Designing a minibinder for a CxxH/CxxC protein

A phenylalanine with a large, oily ring sits in a loop of the target, a CxxH/CxxC protein. That loop and the helices beside it form the site for a 94-residue minibinder.

Target sequence: MNKVNITAHTYVCELPETIQNQIFQECKDTFKSLAFPVDIQEQLDNVKGCKMCDLEDTINVQKYYTK

Starting binder: SELLIRITFKNGKVLEGEFDAEKLANDEKAIDEAADKIIDLVKSSGLPMSRDKKEQTMHFRSKDGSPISNISIIFKIIQKLNQKLEEKLKELMQ

The phenylalanine is the target's F36, and the binder meets the site mainly with strand 3 and helix 3. All structures and binding effects here are computed, and none is measured. Each round makes substitutions in the current lead, the best binder so far, and is compared with it.

1. The binder's M58, on strand 3, touches target F36 and V38 and forms backbone hydrogen bonds with P37 and D39. Its R61 makes a salt bridge with target E42. What does M58→K + R61→Q do? Result: Computed binding goes down, and the starting design stays. No reliable pose emerges. Putting a charge beside oily residues and removing the salt bridge could each contribute.

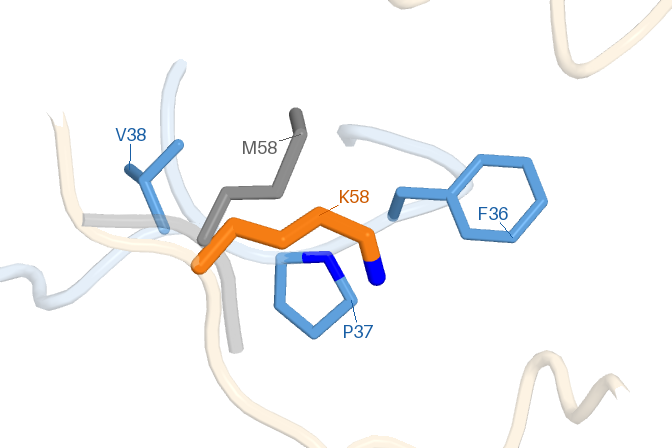
M58→K near target F36, P37 and V38, with the old side chain gray, the new one orange and target residues blue. In every panel, a dashed line is a polar contact in that particular model; the discussion ignores those that don't recur across predictions.

2. Q56 on strand 3 lies against target F36, and S72 on helix 3 against target D54. How does Q56→I + S72→A fare? Result: The variant is inferior by the score and is dropped. Its placement is uncertain, so contacts offer no explanation, though branched isoleucine may fit poorly beside the ring.

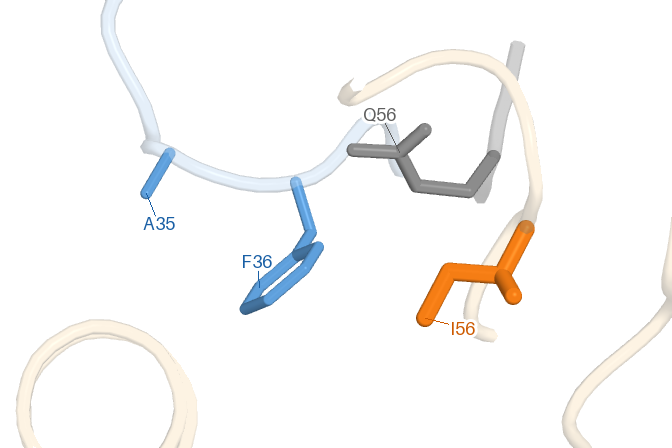
Q56→I with target A35 and F36.

3. On helix 3, I71 touches target N46, while N82 touches target L34 and F36 and hydrogen-bonds to the backbone of A35 and F36. What follows from I71→L + N82→Q? Result: Computed binding is about level, and the lead stands. The pose shifts, with L71 meeting target C50 and Q82 touching A35 without the hydrogen bonds. Binder R51 gains contact with A35 and F36 as Q56 and M58 lose F36, so gains and losses may cancel.

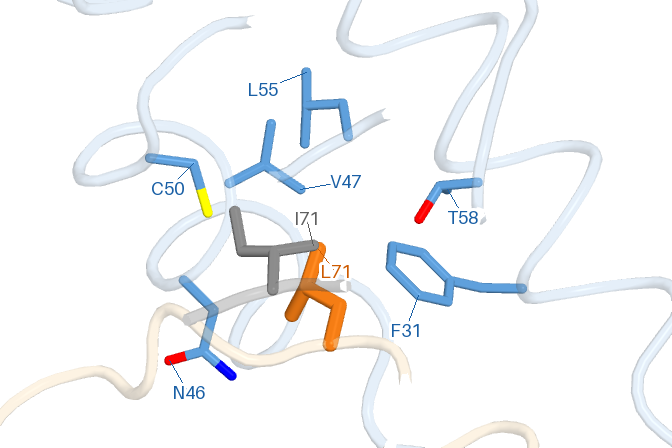
I71→L with target N46, V47 and C50, the old binder laid onto the new pose.

4. Q56 touches target F36, and F75 on helix 3 sits among target F31, N46, V47 and L55. What is the effect of Q56→E + F75→Y? Result: The predicted effect is strongly negative, and neither is kept. No dependable pose is found. Both add polarity against hydrophobic surface, where shedding water is probably costly.

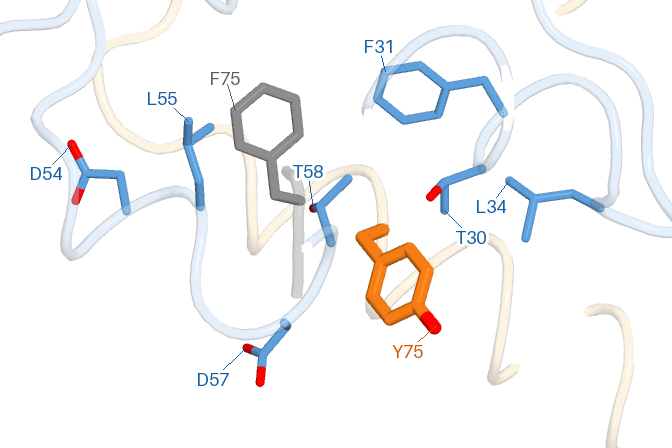
F75→Y with target F31, D54, L55 and T58.

5. The binder's I38, on helix 2, also touches target F36, while F75 occupies the patch around target V47. How does I38→N + F75→Y compare? Result: This is expected to be a weaker binder and is set aside. Its position is unresolved. Tyrosine appears in both this setback and the previous one, suggesting that its hydroxyl suits the patch poorly, although it is never tested alone.

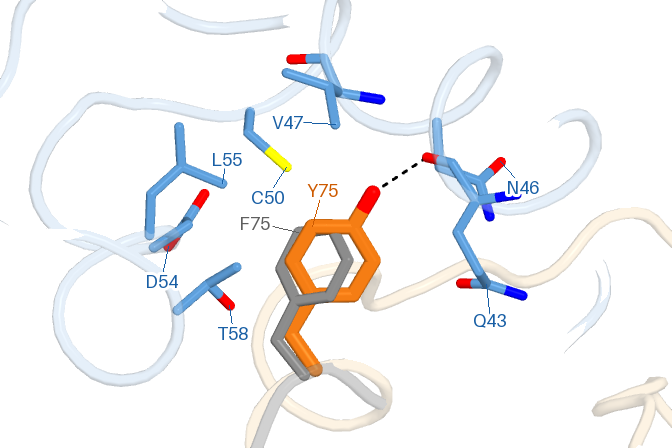
F75→Y with target N46, V47, C50 and L55.

6. Q56 and M58 both touch target F36, and the M58 backbone pairs with the target's loop. What happens with Q56→F + M58→P? Result: The modelled interface deteriorates, so the lead is unchanged. The binder cannot be placed reliably. Proline lacks the backbone NH that pairing would need, and phenylalanine may crowd position 56.

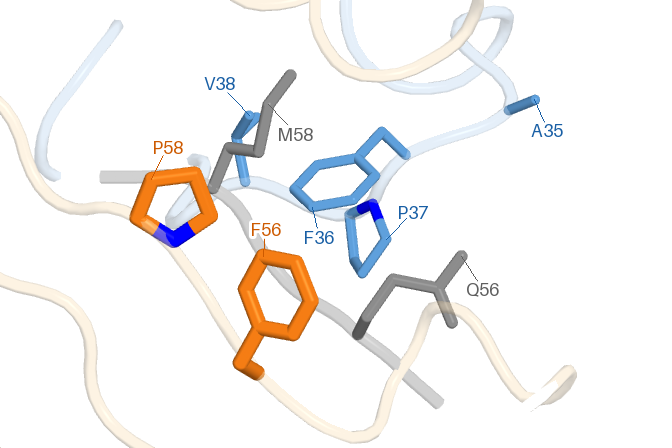
Q56→F + M58→P with target F36, P37 and V38.

7. Q56 rests against target F36, and Q79 on helix 3 against target D57. What comes of Q56→G + Q79→F? Result: The modelled interface improves greatly, and this becomes the current lead. F79 spreads across target T30, F31, L34, D57 and T58. G56 only grazes F36 and P37, and binder M49 loses F36. The new ring probably buries more oily surface, while glycine may give the loop room; their shares cannot be separated.

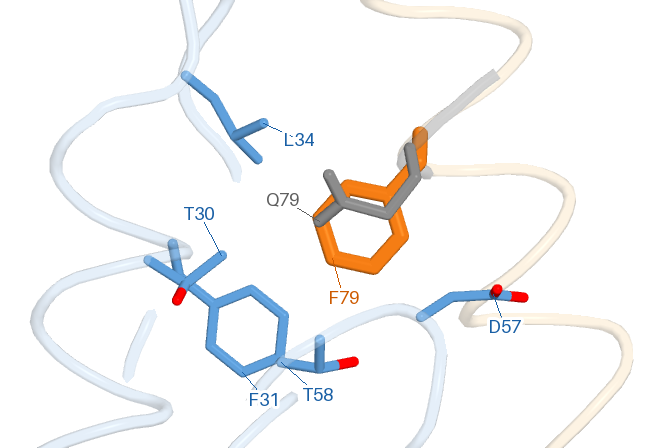
Q79→F with target T30, F31, L34, D57 and T58.

8. In the current lead, I71 touches target N46 and C50, and L85 on helix 3 touches target F36. How does I71→T + L85→F fare? Result: Computed binding goes down, and both are discarded. T71 keeps only N46. F85 reaches both A35 and F36, but binder N82 loses its contact and hydrogen bond with F36. Threonine may be too short, or the added ring may disturb the loop's fit.

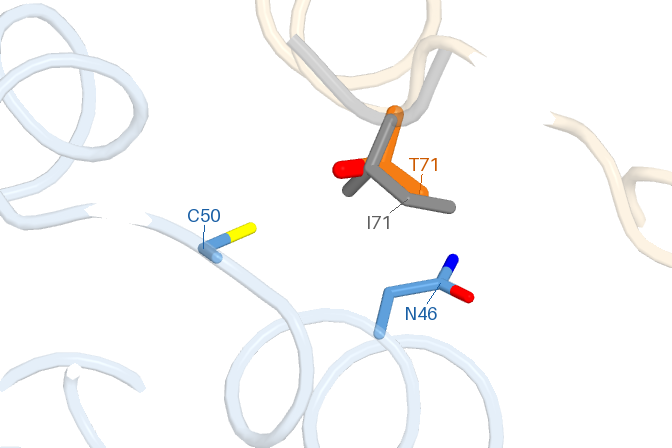
I71→T with target N46 and C50.

9. Farther along helix 3, E86 touches target A35 and L89 touches target F36. What does E86→N + L89→F do? Result: The predicted effect is neutral, and the lead stays. N86 only brushes the loop, and F89 keeps the F36 contact. A larger ring here seems to add little.

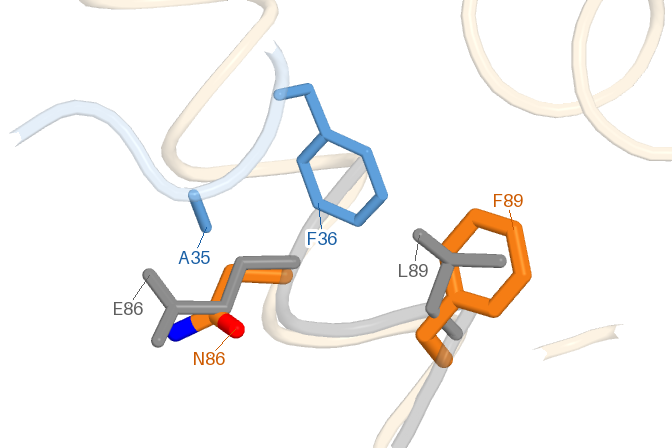
E86→N + L89→F with target A35 and F36.

10. The binder's T57, on strand 3, lies against target V38 and D39, and I71 against target N46 and C50. How does T57→V + I71→K compare? Result: It is superior by the score and becomes the current lead. Both positions keep their partners. Binder M49 regains F36, R51 meets A35 and F75 adds C50, while N82 loses F36 and E86 loses A35. Valine may suit oily V38 better than threonine does, and lysine's long stem can preserve packing while its charge reaches water.

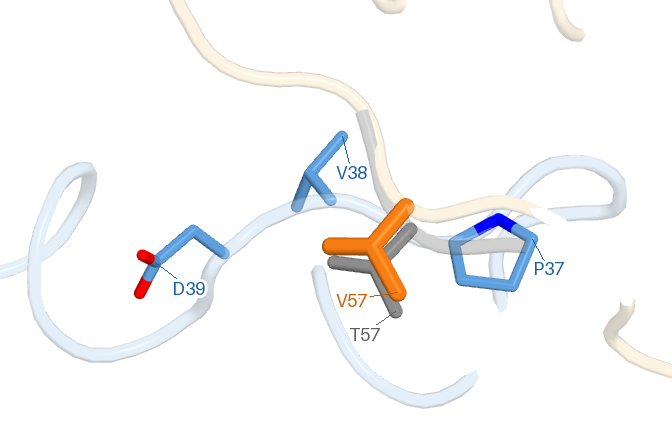
T57→V with target P37, V38 and D39.

11. M49, in a binder loop, touches target F36, while S62 on strand 3 has no lasting partner on the target. What follows from M49→L + S62→G? Result: By the score it is about even, and it is not adopted. L49 still touches F36, and G62 stays clear. Small gains and losses occur elsewhere, but one oily side chain apparently stands in for the other.

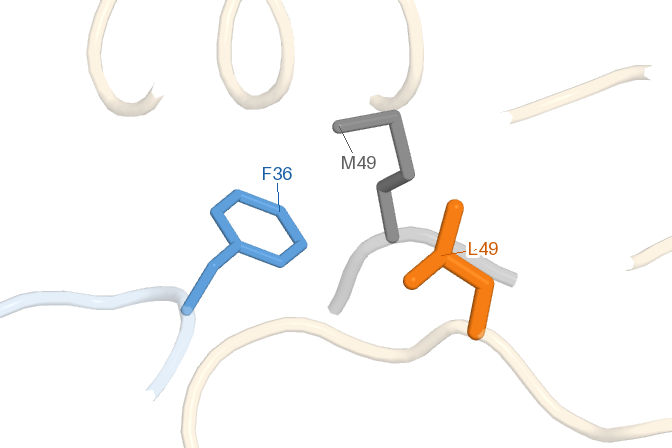
M49→L with target F36.

12. F79 covers target T30, L34, D57 and T58, while N82 touches target L34 and hydrogen-bonds to the A35 backbone. What is the effect of F79→Q + N82→S? Result: A weaker binder is expected, so the lead holds. S82 preserves both interactions, but Q79 only skims its neighbors. Losing the ring is the likelier cause, consistent with round 7.

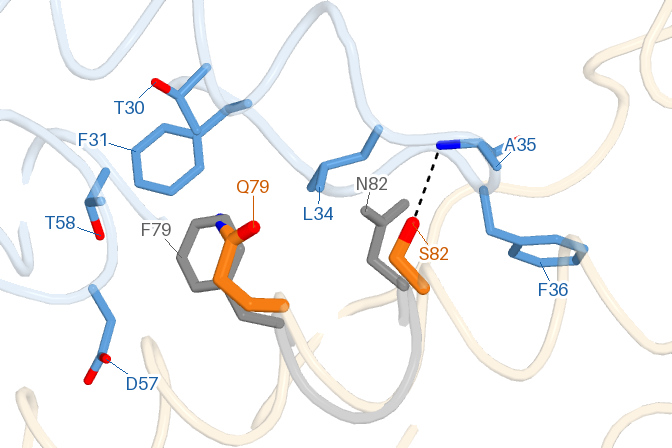
F79→Q + N82→S with target T30, L34, A35, D57 and T58.

13. I7 on strand 1 touches target F36, and the binder's loop residue K54 touches target P37. What happens with I7→G + K54→H? Result: The modelled interface deteriorates, and neither is retained. G7 loses the target, while H54 contacts F36 instead of P37. Removing isoleucine may leave a gap beside the ring or loosen the binder's fold.

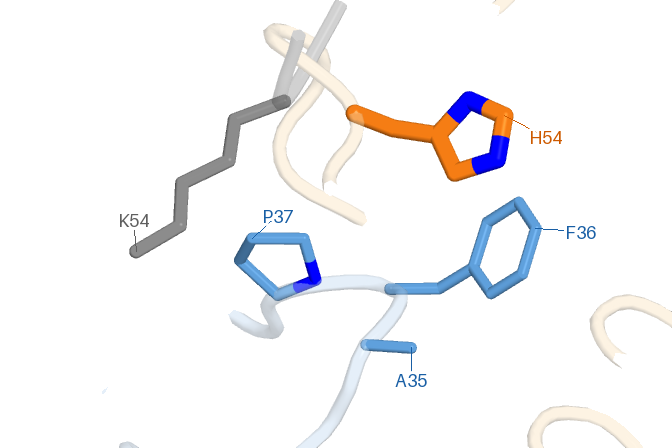
K54→H with target A35, F36 and P37.

14. R61 forms the salt bridge with target E42, and N82 touches target L34 and bonds to the A35 backbone. What comes of R61→N + N82→V? Result: Computed binding goes down sharply, and the pair is rejected. No trustworthy pose results. Asparagine lacks arginine's charge and reach, and valine's side chain cannot hydrogen-bond, so two polar links are probably lost together.

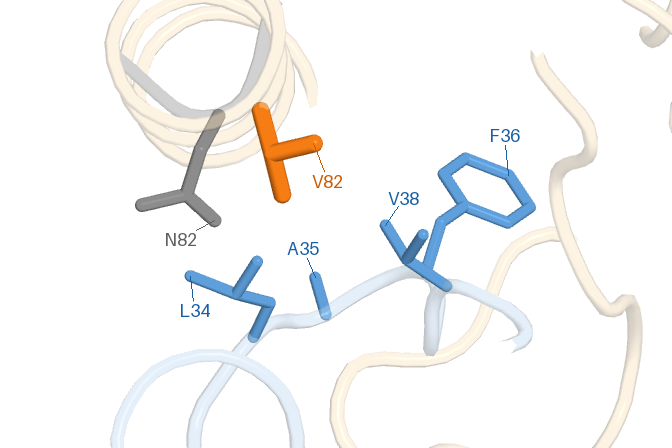
N82→V with target L34, A35, F36 and V38.

15. R61 pairs with target E42, and I78 on helix 3 nestles against target L34, V38 and Q43. How does R61→N + I78→Q fare? Result: It is far inferior by the score, leaving the lead in place. The pose is again uncertain. Every variant lacking R61 has lost ground, which suggests the salt bridge matters, though a polar amide among oily residues could also hurt here.

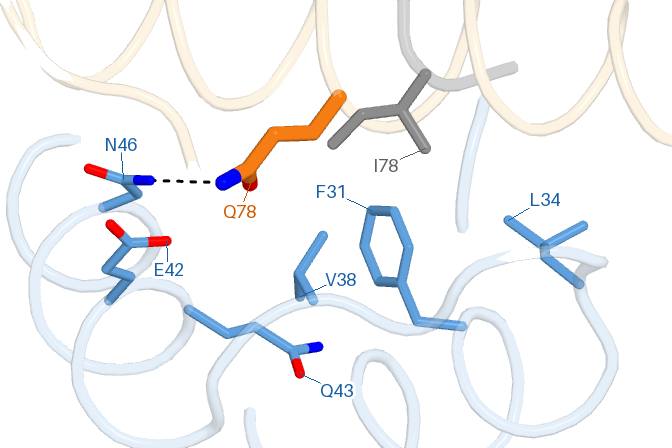
I78→Q with target L34, V38 and Q43.

16. K76 on helix 3 only grazes target D57, while L85 rests against target A35 and F36. What does K76→I + L85→S do? Result: The predicted effect is strongly negative, and both are dropped. I76 remains marginal, S85 scarcely reaches the loop, and binder R51 loses A35. Serine probably leaves oily surface uncovered, and removing a positive charge near D57 may add to the cost.

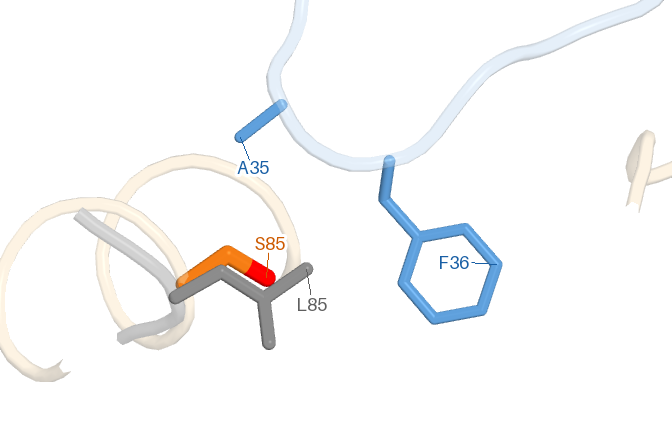
L85→S with target A35 and F36.

17. F75 contacts target F31, N46, V47, C50 and L55, and F79 contacts target T30, L34, D57 and T58. How does F75→R + F79→L compare? Result: This is expected to be a much weaker binder and is not kept. R75 trades its packing for a hydrogen bond to the target's D54 backbone, and L79 retains only D57. That bond seems poor compensation for the surface both rings covered.

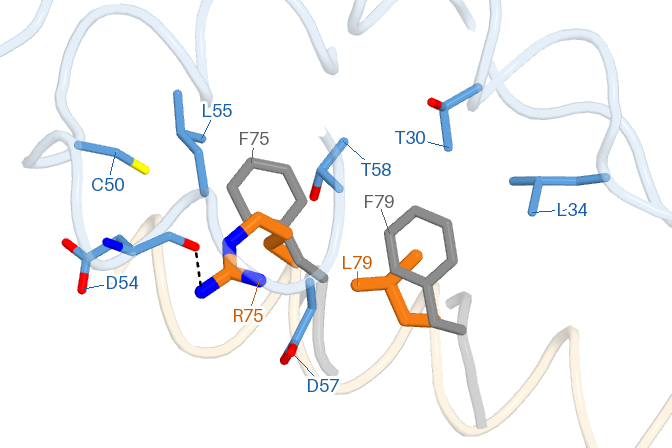
F75→R + F79→L with target L34, C50, D54, L55 and D57.

18. Neither G17 on strand 2 nor K53 in a binder loop has a steady partner on the target. What follows from G17→Q + K53→R? Result: Computed binding goes up, and this becomes the current lead. Q17 stays away, but R53 lies against target P37 and I40 and hydrogen-bonds to the V38 backbone. Binder F9 meets F36, R51 bonds to the S33 backbone, and K76 forms a salt bridge with D57, while F79 loses T30 and T58 and L85 loses F36. Arginine's reach is the likely benefit, though Q17 could help indirectly.

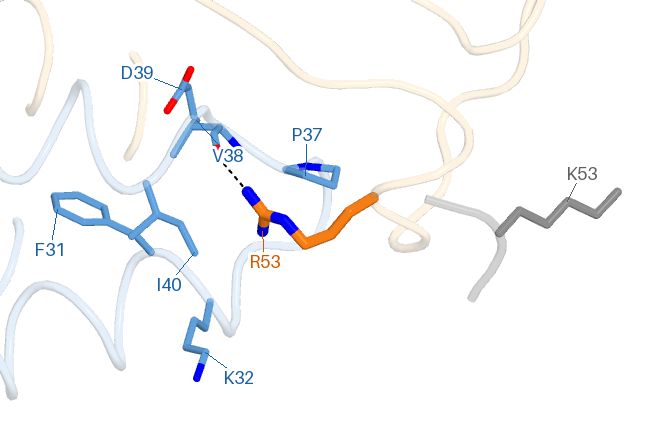
K53→R with target P37, V38 and I40, the old binder laid onto the new pose.

The best design overall is the round 18 binder, carrying G17→Q + K53→R + Q56→G + T57→V + I71→K + Q79→F. It is far superior to the start by the score, and its interface is predicted with confidence.

Final binder: SELLIRITFKNGKVLEQEFDAEKLANDEKAIDEAADKIIDLVKSSGLPMSRDRKEGVMHFRSKDGSPISNKSIIFKIIFKLNQKLEEKLKELMQ

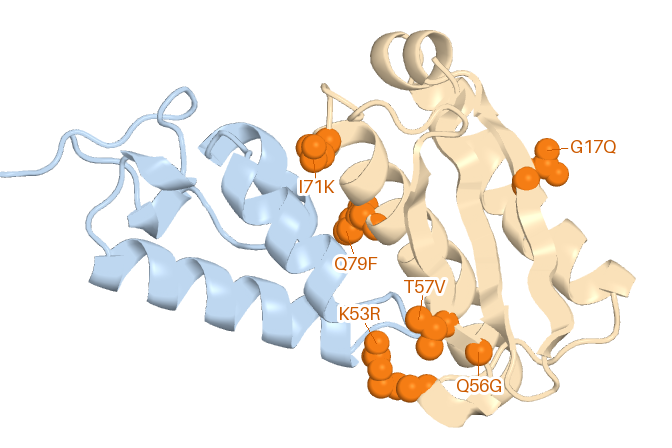
The final complex, with the target pale blue, the binder pale orange and side chains that differ from the start as orange spheres.

What does this target want? Substitutions come in pairs, so individual preferences are inferred. The predictions favor oily side chains around target F36, supplied by binder I7, F9, M49 and M58, with L85 at neighboring A35. They favor backbone pairing between M58 and target P37 and D39, with glycine at binder position 56 and valine at 57. Helix 3 does best with F75 in the target's F31, V47 and L55 patch, I78 against L34 and V38, a phenylalanine at 79 and a long side chain at 71.

Around this core, the predictions favor polar links: binder R61 to target E42, K76 to D57, and R53 and N82 to the target loop's backbone. They argue against tyrosine or arginine at binder position 75, lysine or proline at 58, polar residues at 78 and 85, and giving up I7, R61 or the ring at 79.